Nanobody variants against a bacterial PD(D/E)XK endonuclease domain-containing protein

Target sequence: MAETKRKGDIGEAMIMADILRRGYKIAIPWGEDWSFDLIAYRKNVFERVQCKYIKSDGRALHIPCRSINNWSIRKYTKNDIDWLVAYDKTTNCCYYISSDILGSGMSSITLRFKKSKNNQYKNIRWAEDFKEF

Starting nanobody, numbered sequentially along the chain: EVQLVESGGGVVQPGGSLRLSCVASRIDFFEDIMAWYRQTPGNQRDWLATIKDGTKVKYADSVKGRFTVSRDNAKNTVYLQMNSLRPEDTALYYCRDELFEYWGQGTLVTVSS

The predicted pose of the binder on its target:
Amino acid sequence: MAETKRKGDIGEAMIMADILRRGYKIAIPWGEDWSFDLIAYRKNVFERVQCKYIKSDGRALHIPCRSINNWSIRKYTKNDIDWLVAYDKTTNCCYYISSDILGSGMSSITLRFKKSKNNQYKNIRWAEDFKEF
Amino acid sequence: EVQLVESGGGVVQPGGSLRLSCVASRIDFFEDIMAWYRQTPGNQRDWLATIKDGTKVKYADSVKGRFTVSRDNAKNTVYLQMNSLRPEDTALYYCRDELFEYWGQGTLVTVSS
């Protein structure tokens, strides 16, 4: 319980710091029941950001694209958020996924650091391509 | 790939107990919502219990009071303690990562005299 909360807080803090380091502003939503964790202000636009804390295996980063609200599980869509951002403890980097990629909803998304030993398909999402905000 | 591996199944007499384990290959287990299901031949998988936030558990009425779910995050393991087992508990038992929709391969539990 306490460790899960602490890791979530670490993830949010690391992502806020990363956004600030890029020269953008942050706002924190007041109250409960928001579908996102923070708001980034960049290029005169407010954007809803959902944060995730992940510890990858160094080969791939598996990011859940679903939220848990009580006992309900829902997929993120562009109606809920503008960005899904994962802080990966292993690489100590933040990875920015536009909600456009999520479409009508995905269960998860995988960003790869290294090639899979099995068949390499042409539609691989490389983690390095998701470091831009 | 993420893999879930169930173990601890076996043959037990009615009234007996078994503890099942589900080990996750993912090293970041803390945000997972994990569940146990079972399947008898010719039927759909039945939901048994869900654990979230490491400690909060919801049970199906059919197993409430007899089954207990617990979690050891240090070992990336979820347990299903099954007590007062009945012949109708005979099934293939699966764990599932509900957030990622990954299934394990299952472990067989047989309750017979």

Every structure and outcome here is a computed view of the interface, and none is a laboratory measurement.

Variant 1. I27S/F30E/E31D/L99W scores below the parent sequence, which for now is the starting nanobody. In the parent, binder I27 and F30 in CDR1 lie against target K55 and K7/Y53 respectively, while E31 only grazes the surface. Binder L99 in CDR3 nestles among target P64, R66 and I68. The variant cannot be placed reliably, so lost CDR1 packing and crowding at 99 are both possible causes.

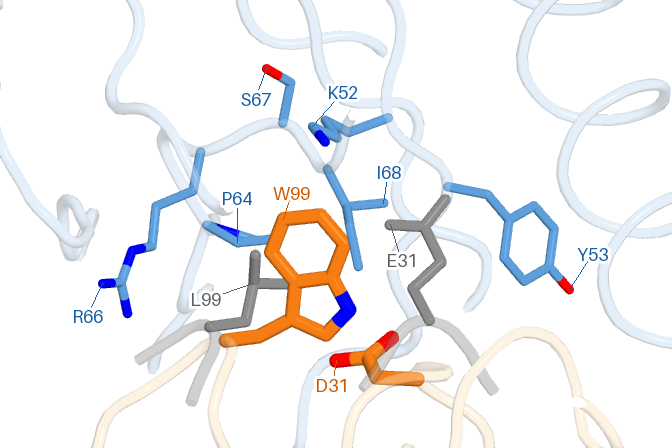
Binder L99W and E31D near target Y53, P64, R66 and I68, with old side chains in gray, new ones in orange and target residues in blue. Throughout, dashed lines are the polar contacts of just the one model drawn; only those that persist from model to model count as bonds in the text.

Variant 2. D28M/F100L scores about level with the parent sequence, which is kept. Binder D28 in CDR1 hydrogen-bonds to the backbone of target K55, something a methionine side chain cannot do in the same way. Binder F100 in CDR3 covers target H62, I63, P64 and S108, and leucine is a smaller hydrophobic substitute. The variant's position is uncertain, so the tie does not show that these contacts survive.

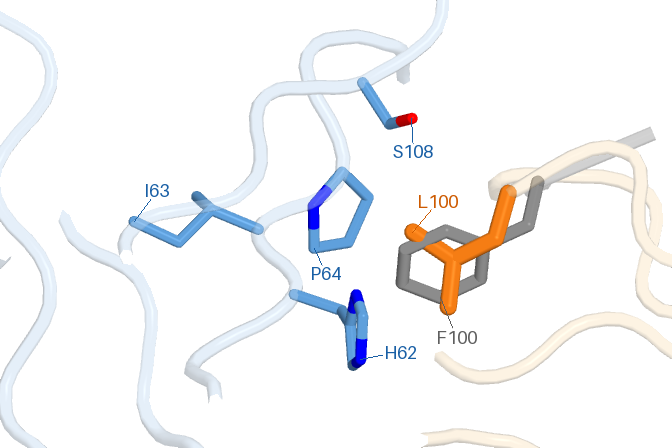
Binder F100L beside target H62, I63, P64 and S108.

Variant 3. With K52R/F100Y, predicted binding is essentially unchanged, and the parent sequence stays. In CDR2, binder R52 keeps the lysine's hydrogen bond to the backbone of target N70 and its contact with W71, and also leans on N70. Binder Y100 keeps the ring against target H62, I63 and P64, gaining a hydrogen bond to the H62 backbone but losing S108. An extra hydrogen bond need not improve a design, since polar groups give up water to form it.

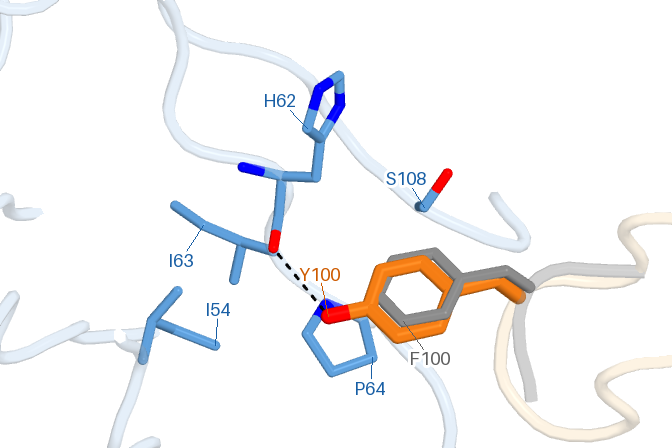
Binder F100Y with target I54, H62, I63, P64 and S108.

Variant 4. F30R/T50W is predicted to bind more weakly than the parent sequence. Binder F30 rests on target K7 and Y53, so arginine here would bring a positive charge toward a lysine. Binder T50 in CDR2 touches target W71, as do binder K52, K56 and K58, which may leave little room for a second tryptophan. Both explanations are inferences, because no dependable arrangement of the complex emerges.

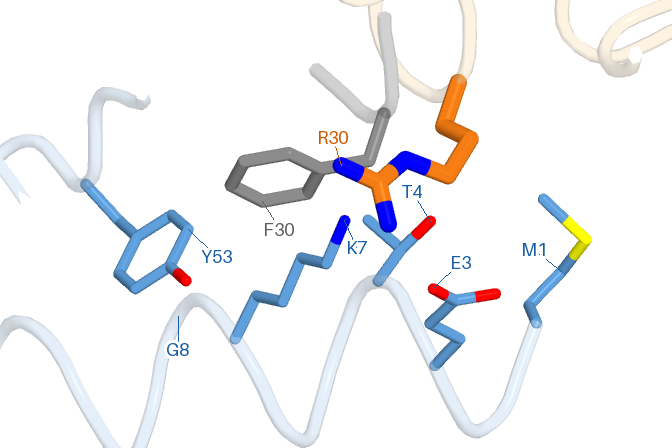
Binder F30R near target T4, K7 and Y53.

Variant 5. D28E/E31S scores much the same as the parent sequence and is not carried forward. The longer binder E28 still lies against target K55 but lacks the aspartate's hydrogen bond to its backbone. Binder E31 only brushes target K52, Y53 and I68, and S31 makes no lasting contact. In this setting, neither that hydrogen bond nor the glutamate at 31 appears essential.

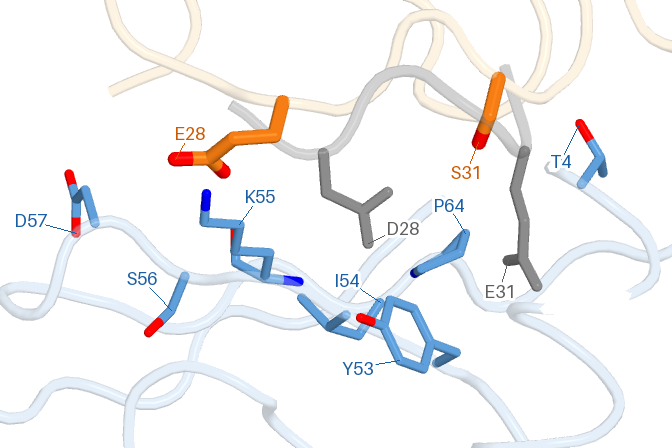
Binder D28E and E31S near target T4, Y53 and K55.

Variant 6. T50I/E101I falls below the parent sequence in score. Binder E101 in CDR3 forms a salt bridge with target R66 and a hydrogen bond with S107, and an isoleucine side chain can make neither. T50I also removes a hydroxyl beside target W71. Losing the charge pair is a plausible cause, but the variant has no reliable placement and the replacements are not separated.

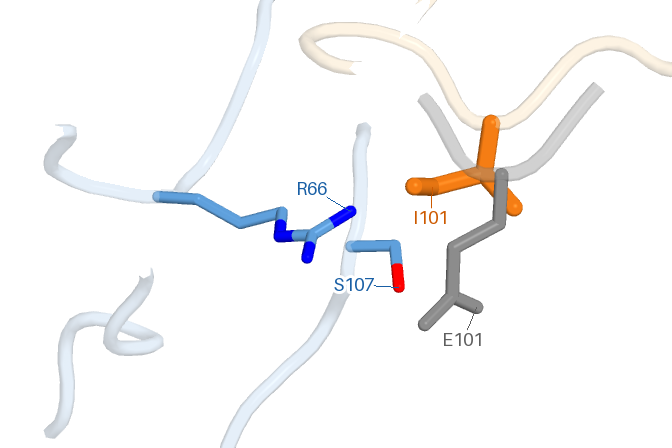
Binder E101I beside target R66 and S107.

Variant 7. For V57M/L99E, the prediction is weaker binding than the parent sequence. Binder V57 in CDR2 hardly reaches target W71, whereas L99 sits against P64, R66 and I68. Glutamate might seem a natural partner for R66, but it would also put a charge against the nonpolar proline and isoleucine. That mismatch may matter more, although the modelled complex is too uncertain to confirm it.

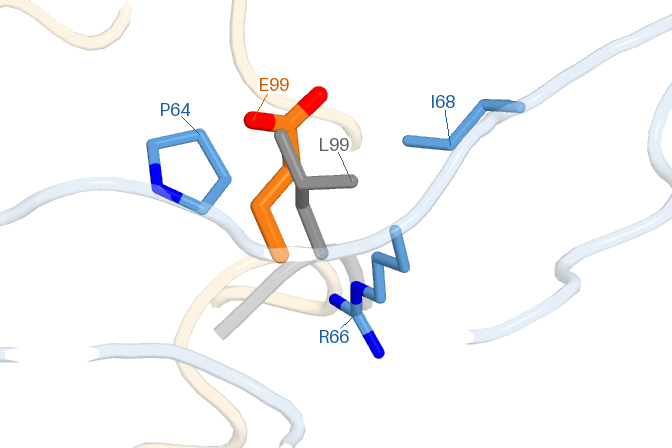
Binder L99E among target P64, R66 and I68.

Variant 8. D28Q/F100W scores below the parent sequence. Glutamine removes the binder's negative charge near target K55, and tryptophan enlarges the ring that lies over target H62, I63 and P64. Methionine and glutamate at 28 both appear in variants that tie, so suspicion leans toward the bulk at 100. Without a trustworthy structure for this variant, that remains tentative.

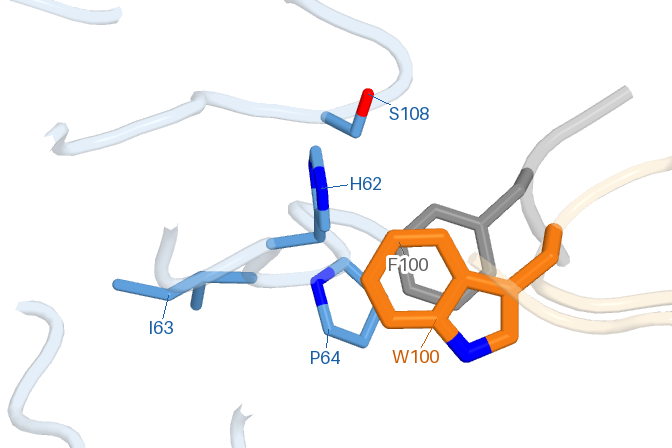
Binder F100W against target H62, I63, P64 and S108.

Variant 9. K56W/L99W is predicted to bind more weakly than the parent sequence. Binder K56 in CDR2 lies along target W71, a contact that suits the flexible carbon chain of lysine, and L99 occupies the patch around target P64 and I68. Two large, rigid rings may not fit those spaces. As with L99W in variant 1, the binder finds no convincing position, but again another replacement could be responsible.

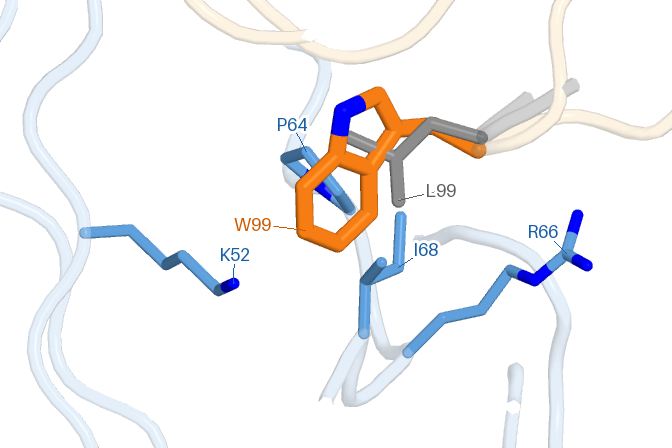
Binder L99W near target P64, R66 and I68.

Variant 10. D53V/F100L scores below the parent sequence. Binder D53 in CDR2 touches target M1, and valine trades its charge for a branched nonpolar group, while leucine removes the ring over target H62 and P64. F100L is also part of the tie in variant 2, which hints at a cost from D53V or from the pairing. The placement is too doubtful for contacts to explain the difference.

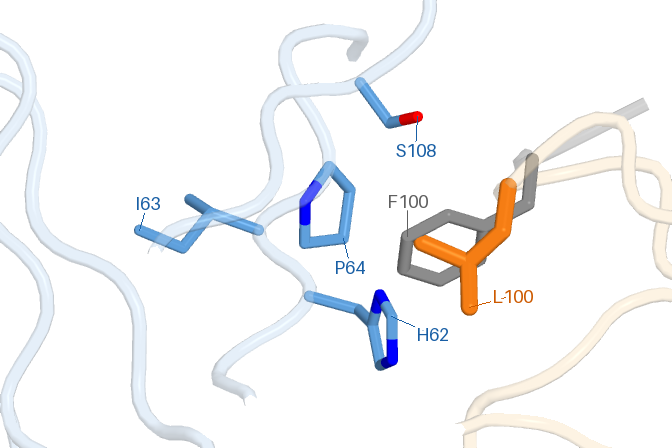
Binder F100L next to target H62, I63, P64 and S108.

Variant 11. Weaker binding than the parent sequence is predicted for E31F/F100D. Phenylalanine adds bulk at a CDR1 position that only skims the target. Aspartate at binder 100 puts a short, charged group where a ring covers target H62, I63 and P64. It would probably leave much of that surface uncovered, though the variant yields no firm structure in which to check.

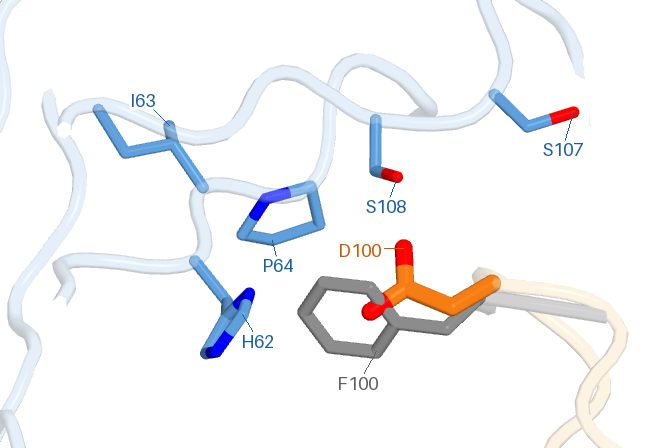
Binder F100D near target H62, I63, P64 and S108, with the variant laid onto the earlier design's pose.

Variant 12. E31D/I33L/K52R/F100Y scores above the parent sequence and takes its place. In CDR1, binder D31 hydrogen-bonds to target T4, and L33 reaches W71 while keeping the isoleucine's contacts with I68 and I73. Binder R52 hydrogen-bonds to target N70, and Y100 to the H62 backbone. Because K52R/F100Y alone ties in variant 3, the gain seems to need E31D, I33L or both. Leucine's different branching may let it span the three nonpolar side chains better.

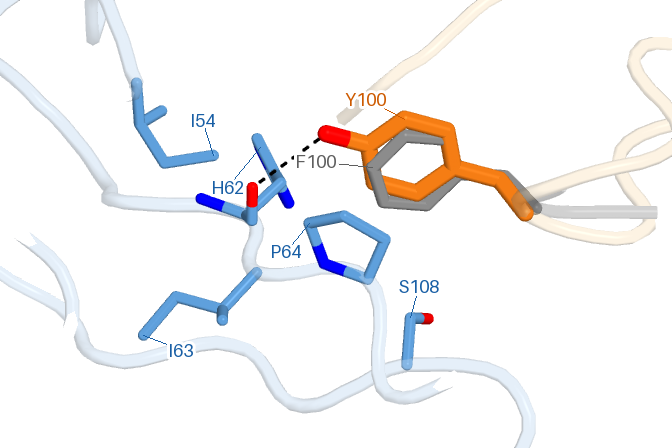
Binder F100Y over target H62, P64 and S108.

Variant 13. F29I/G54D is predicted to bind more tightly than the parent sequence, and both replacements are carried forward. Binder 29 in CDR1 has no persistent target contact as either residue. In CDR2, D54 touches target M1, which glycine does not. Elsewhere, binder F30 shifts from target E3 toward T4 and K7, and D31 loses its hydrogen bond to T4. These small rearrangements do not clearly explain the gain.

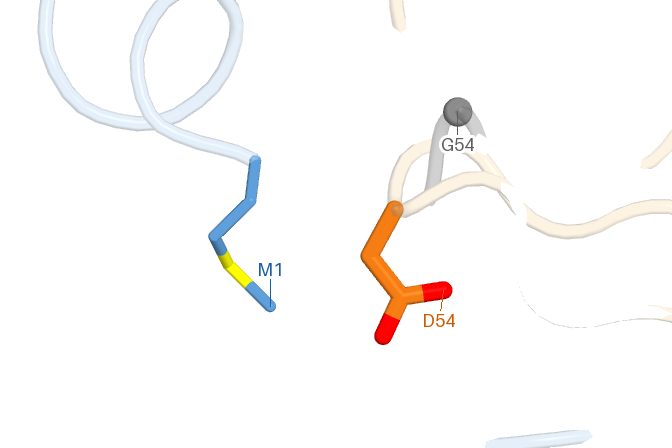
Binder G54D beside target M1, with the old binder laid onto the new pose.

Variant 14. D53S/Y100H scores below the new parent sequence. Binder D53 now rests on target T4, and serine only just reaches M1 and T4. Binder H100 keeps contact with target P64 but loses the tyrosine's hydrogen bond to the H62 backbone and its packing on H62 and S108. The smaller, more polar ring appears to cover this strand surface less well, although D53S could contribute too.

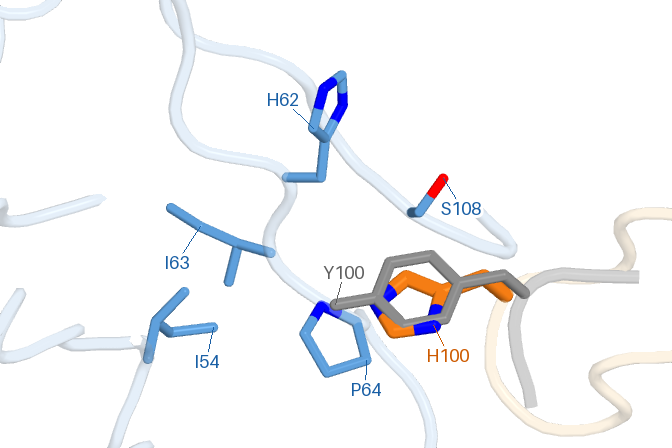
Binder Y100H with target H62, I63, P64 and S108.

Variant 15. F30D/D53S scores above the parent sequence and succeeds it. Binder F30 lies against target T4, K7 and Y53, with a backbone hydrogen bond to T4. D30 exchanges all this for a salt bridge with K7, while neighbouring binder D31 also pairs with K7 and regains its hydrogen bond to T4. Binder S53 again makes only glancing contact, so the likelier source of the gain is negative charge meeting this helix lysine. Since D53S is shared with variant 14, Y100H also becomes the stronger suspect there.

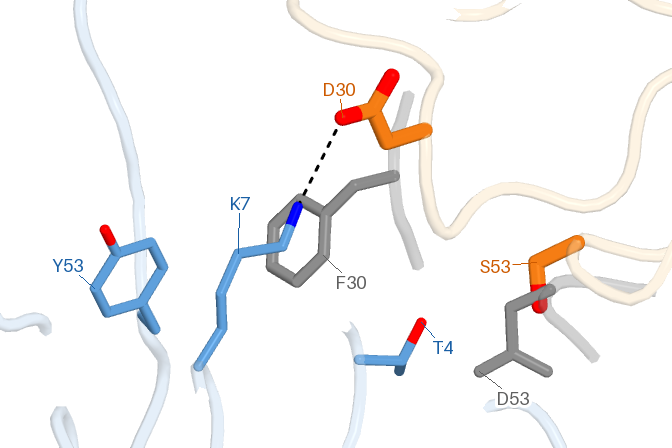
Binder F30D and D53S near target T4, K7 and Y53.

Variant 16. D28E/R52K/S53R/E101D is predicted to bind more tightly and becomes the parent sequence. Binder D28 has by now lost steady contact, whereas the longer E28 forms salt bridges with target K7 and K55, as D31 loses its own to K7. The restored binder K52 keeps target N70 and W71, and R53 has no stable partner. The shorter binder D101 preserves the bonds to target R66 and S107, though binder R96 now sits near the like-charged R66. The E28 bridges are an appealing explanation, but they are not isolated, and D28E is part of a tie in variant 5, with different neighbours.

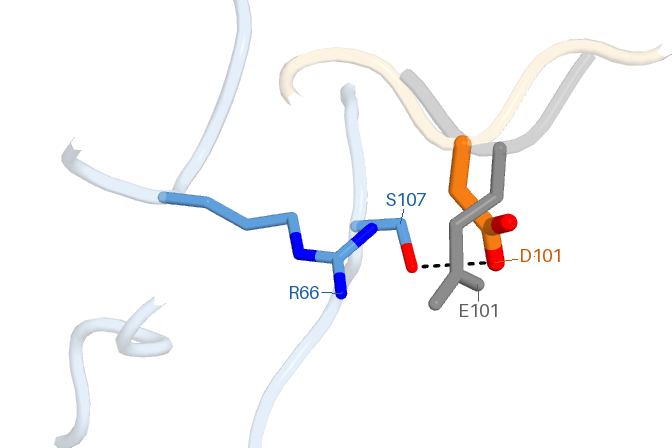
Binder E101D beside target R66 and S107.

Variant 17. D31W/K52A/E98W/D101M scores far below the parent sequence. Binder W31 lies on target T4, K7 and Y53, where D31 has only faint contact, and W98 in CDR3 keeps the glutamate's backbone hydrogen bond to R66 and contact with I73. Binder A52 still touches target W71 but loses the hydrogen bond to N70, and binder K56 leaves W71. Binder M101 touches target R66 without the salt bridge or the bond to S107. The added nonpolar surface apparently cannot make up for the lost polar pairings and three fewer acidic side chains, though no single replacement can be blamed.

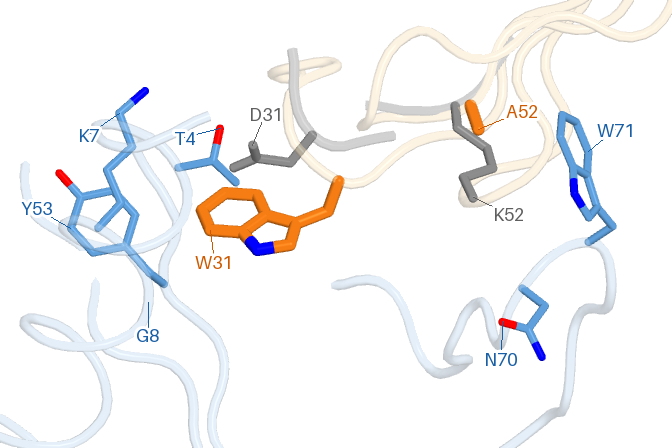
Binder D31W and K52A near target T4, K7, Y53, N70 and W71.

Variant 16 is the best overall. It scores far above the starting nanobody, and its predicted interface is moderately confident. Its net replacements are D28E/F29I/F30D/E31D/I33L/D53R/G54D/F100Y/E101D.

Final sequence: EVQLVESGGGVVQPGGSLRLSCVASRIEIDDDLMAWYRQTPGNQRDWLATIKRDTKVKYADSVKGRFTVSRDNAKNTVYLQMNSLRPEDTALYYCRDELYDYWGQGTLVTVSS

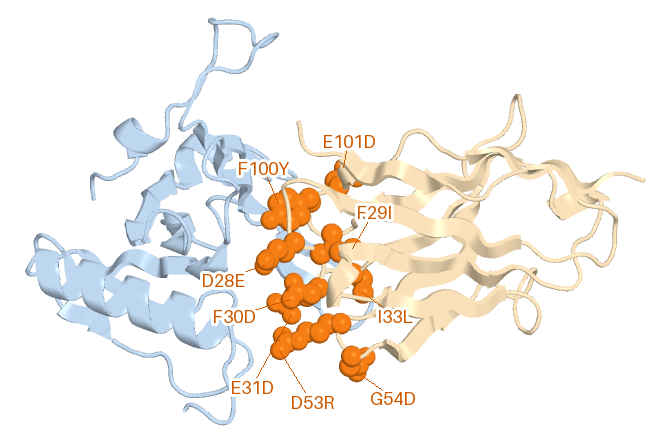
The whole final complex, with the target in pale blue, the binder in pale orange and side chains that differ from the start as orange spheres.

For this target, the predictions favor acidic side chains facing its basic residues: binder E28 and D30 toward target K7, with E28 also reaching K55, and aspartate or glutamate at binder 101 toward target R66 and S107. They favor moderately sized nonpolar groups between those charges, with binder L99 on target P64, R66 and I68, and L33 across I68, W71 and I73. Binder 100 suits tyrosine or phenylalanine over target H62 and P64, and the backbone of binder 98 bonds to target R66. In CDR2, lysine or arginine at binder 52 hydrogen-bonds to target N70, while binder T50, K56 and K58 surround W71.

The predictions argue against tryptophan at binder 31, 50, 56 or 98 to 100, acidic residues at 99 or 100, histidine at 100, arginine at 30, and nonpolar residues at 101. Each of these appears only alongside other replacements, often in poorly defined complexes, so they are cautions rather than established single-residue effects.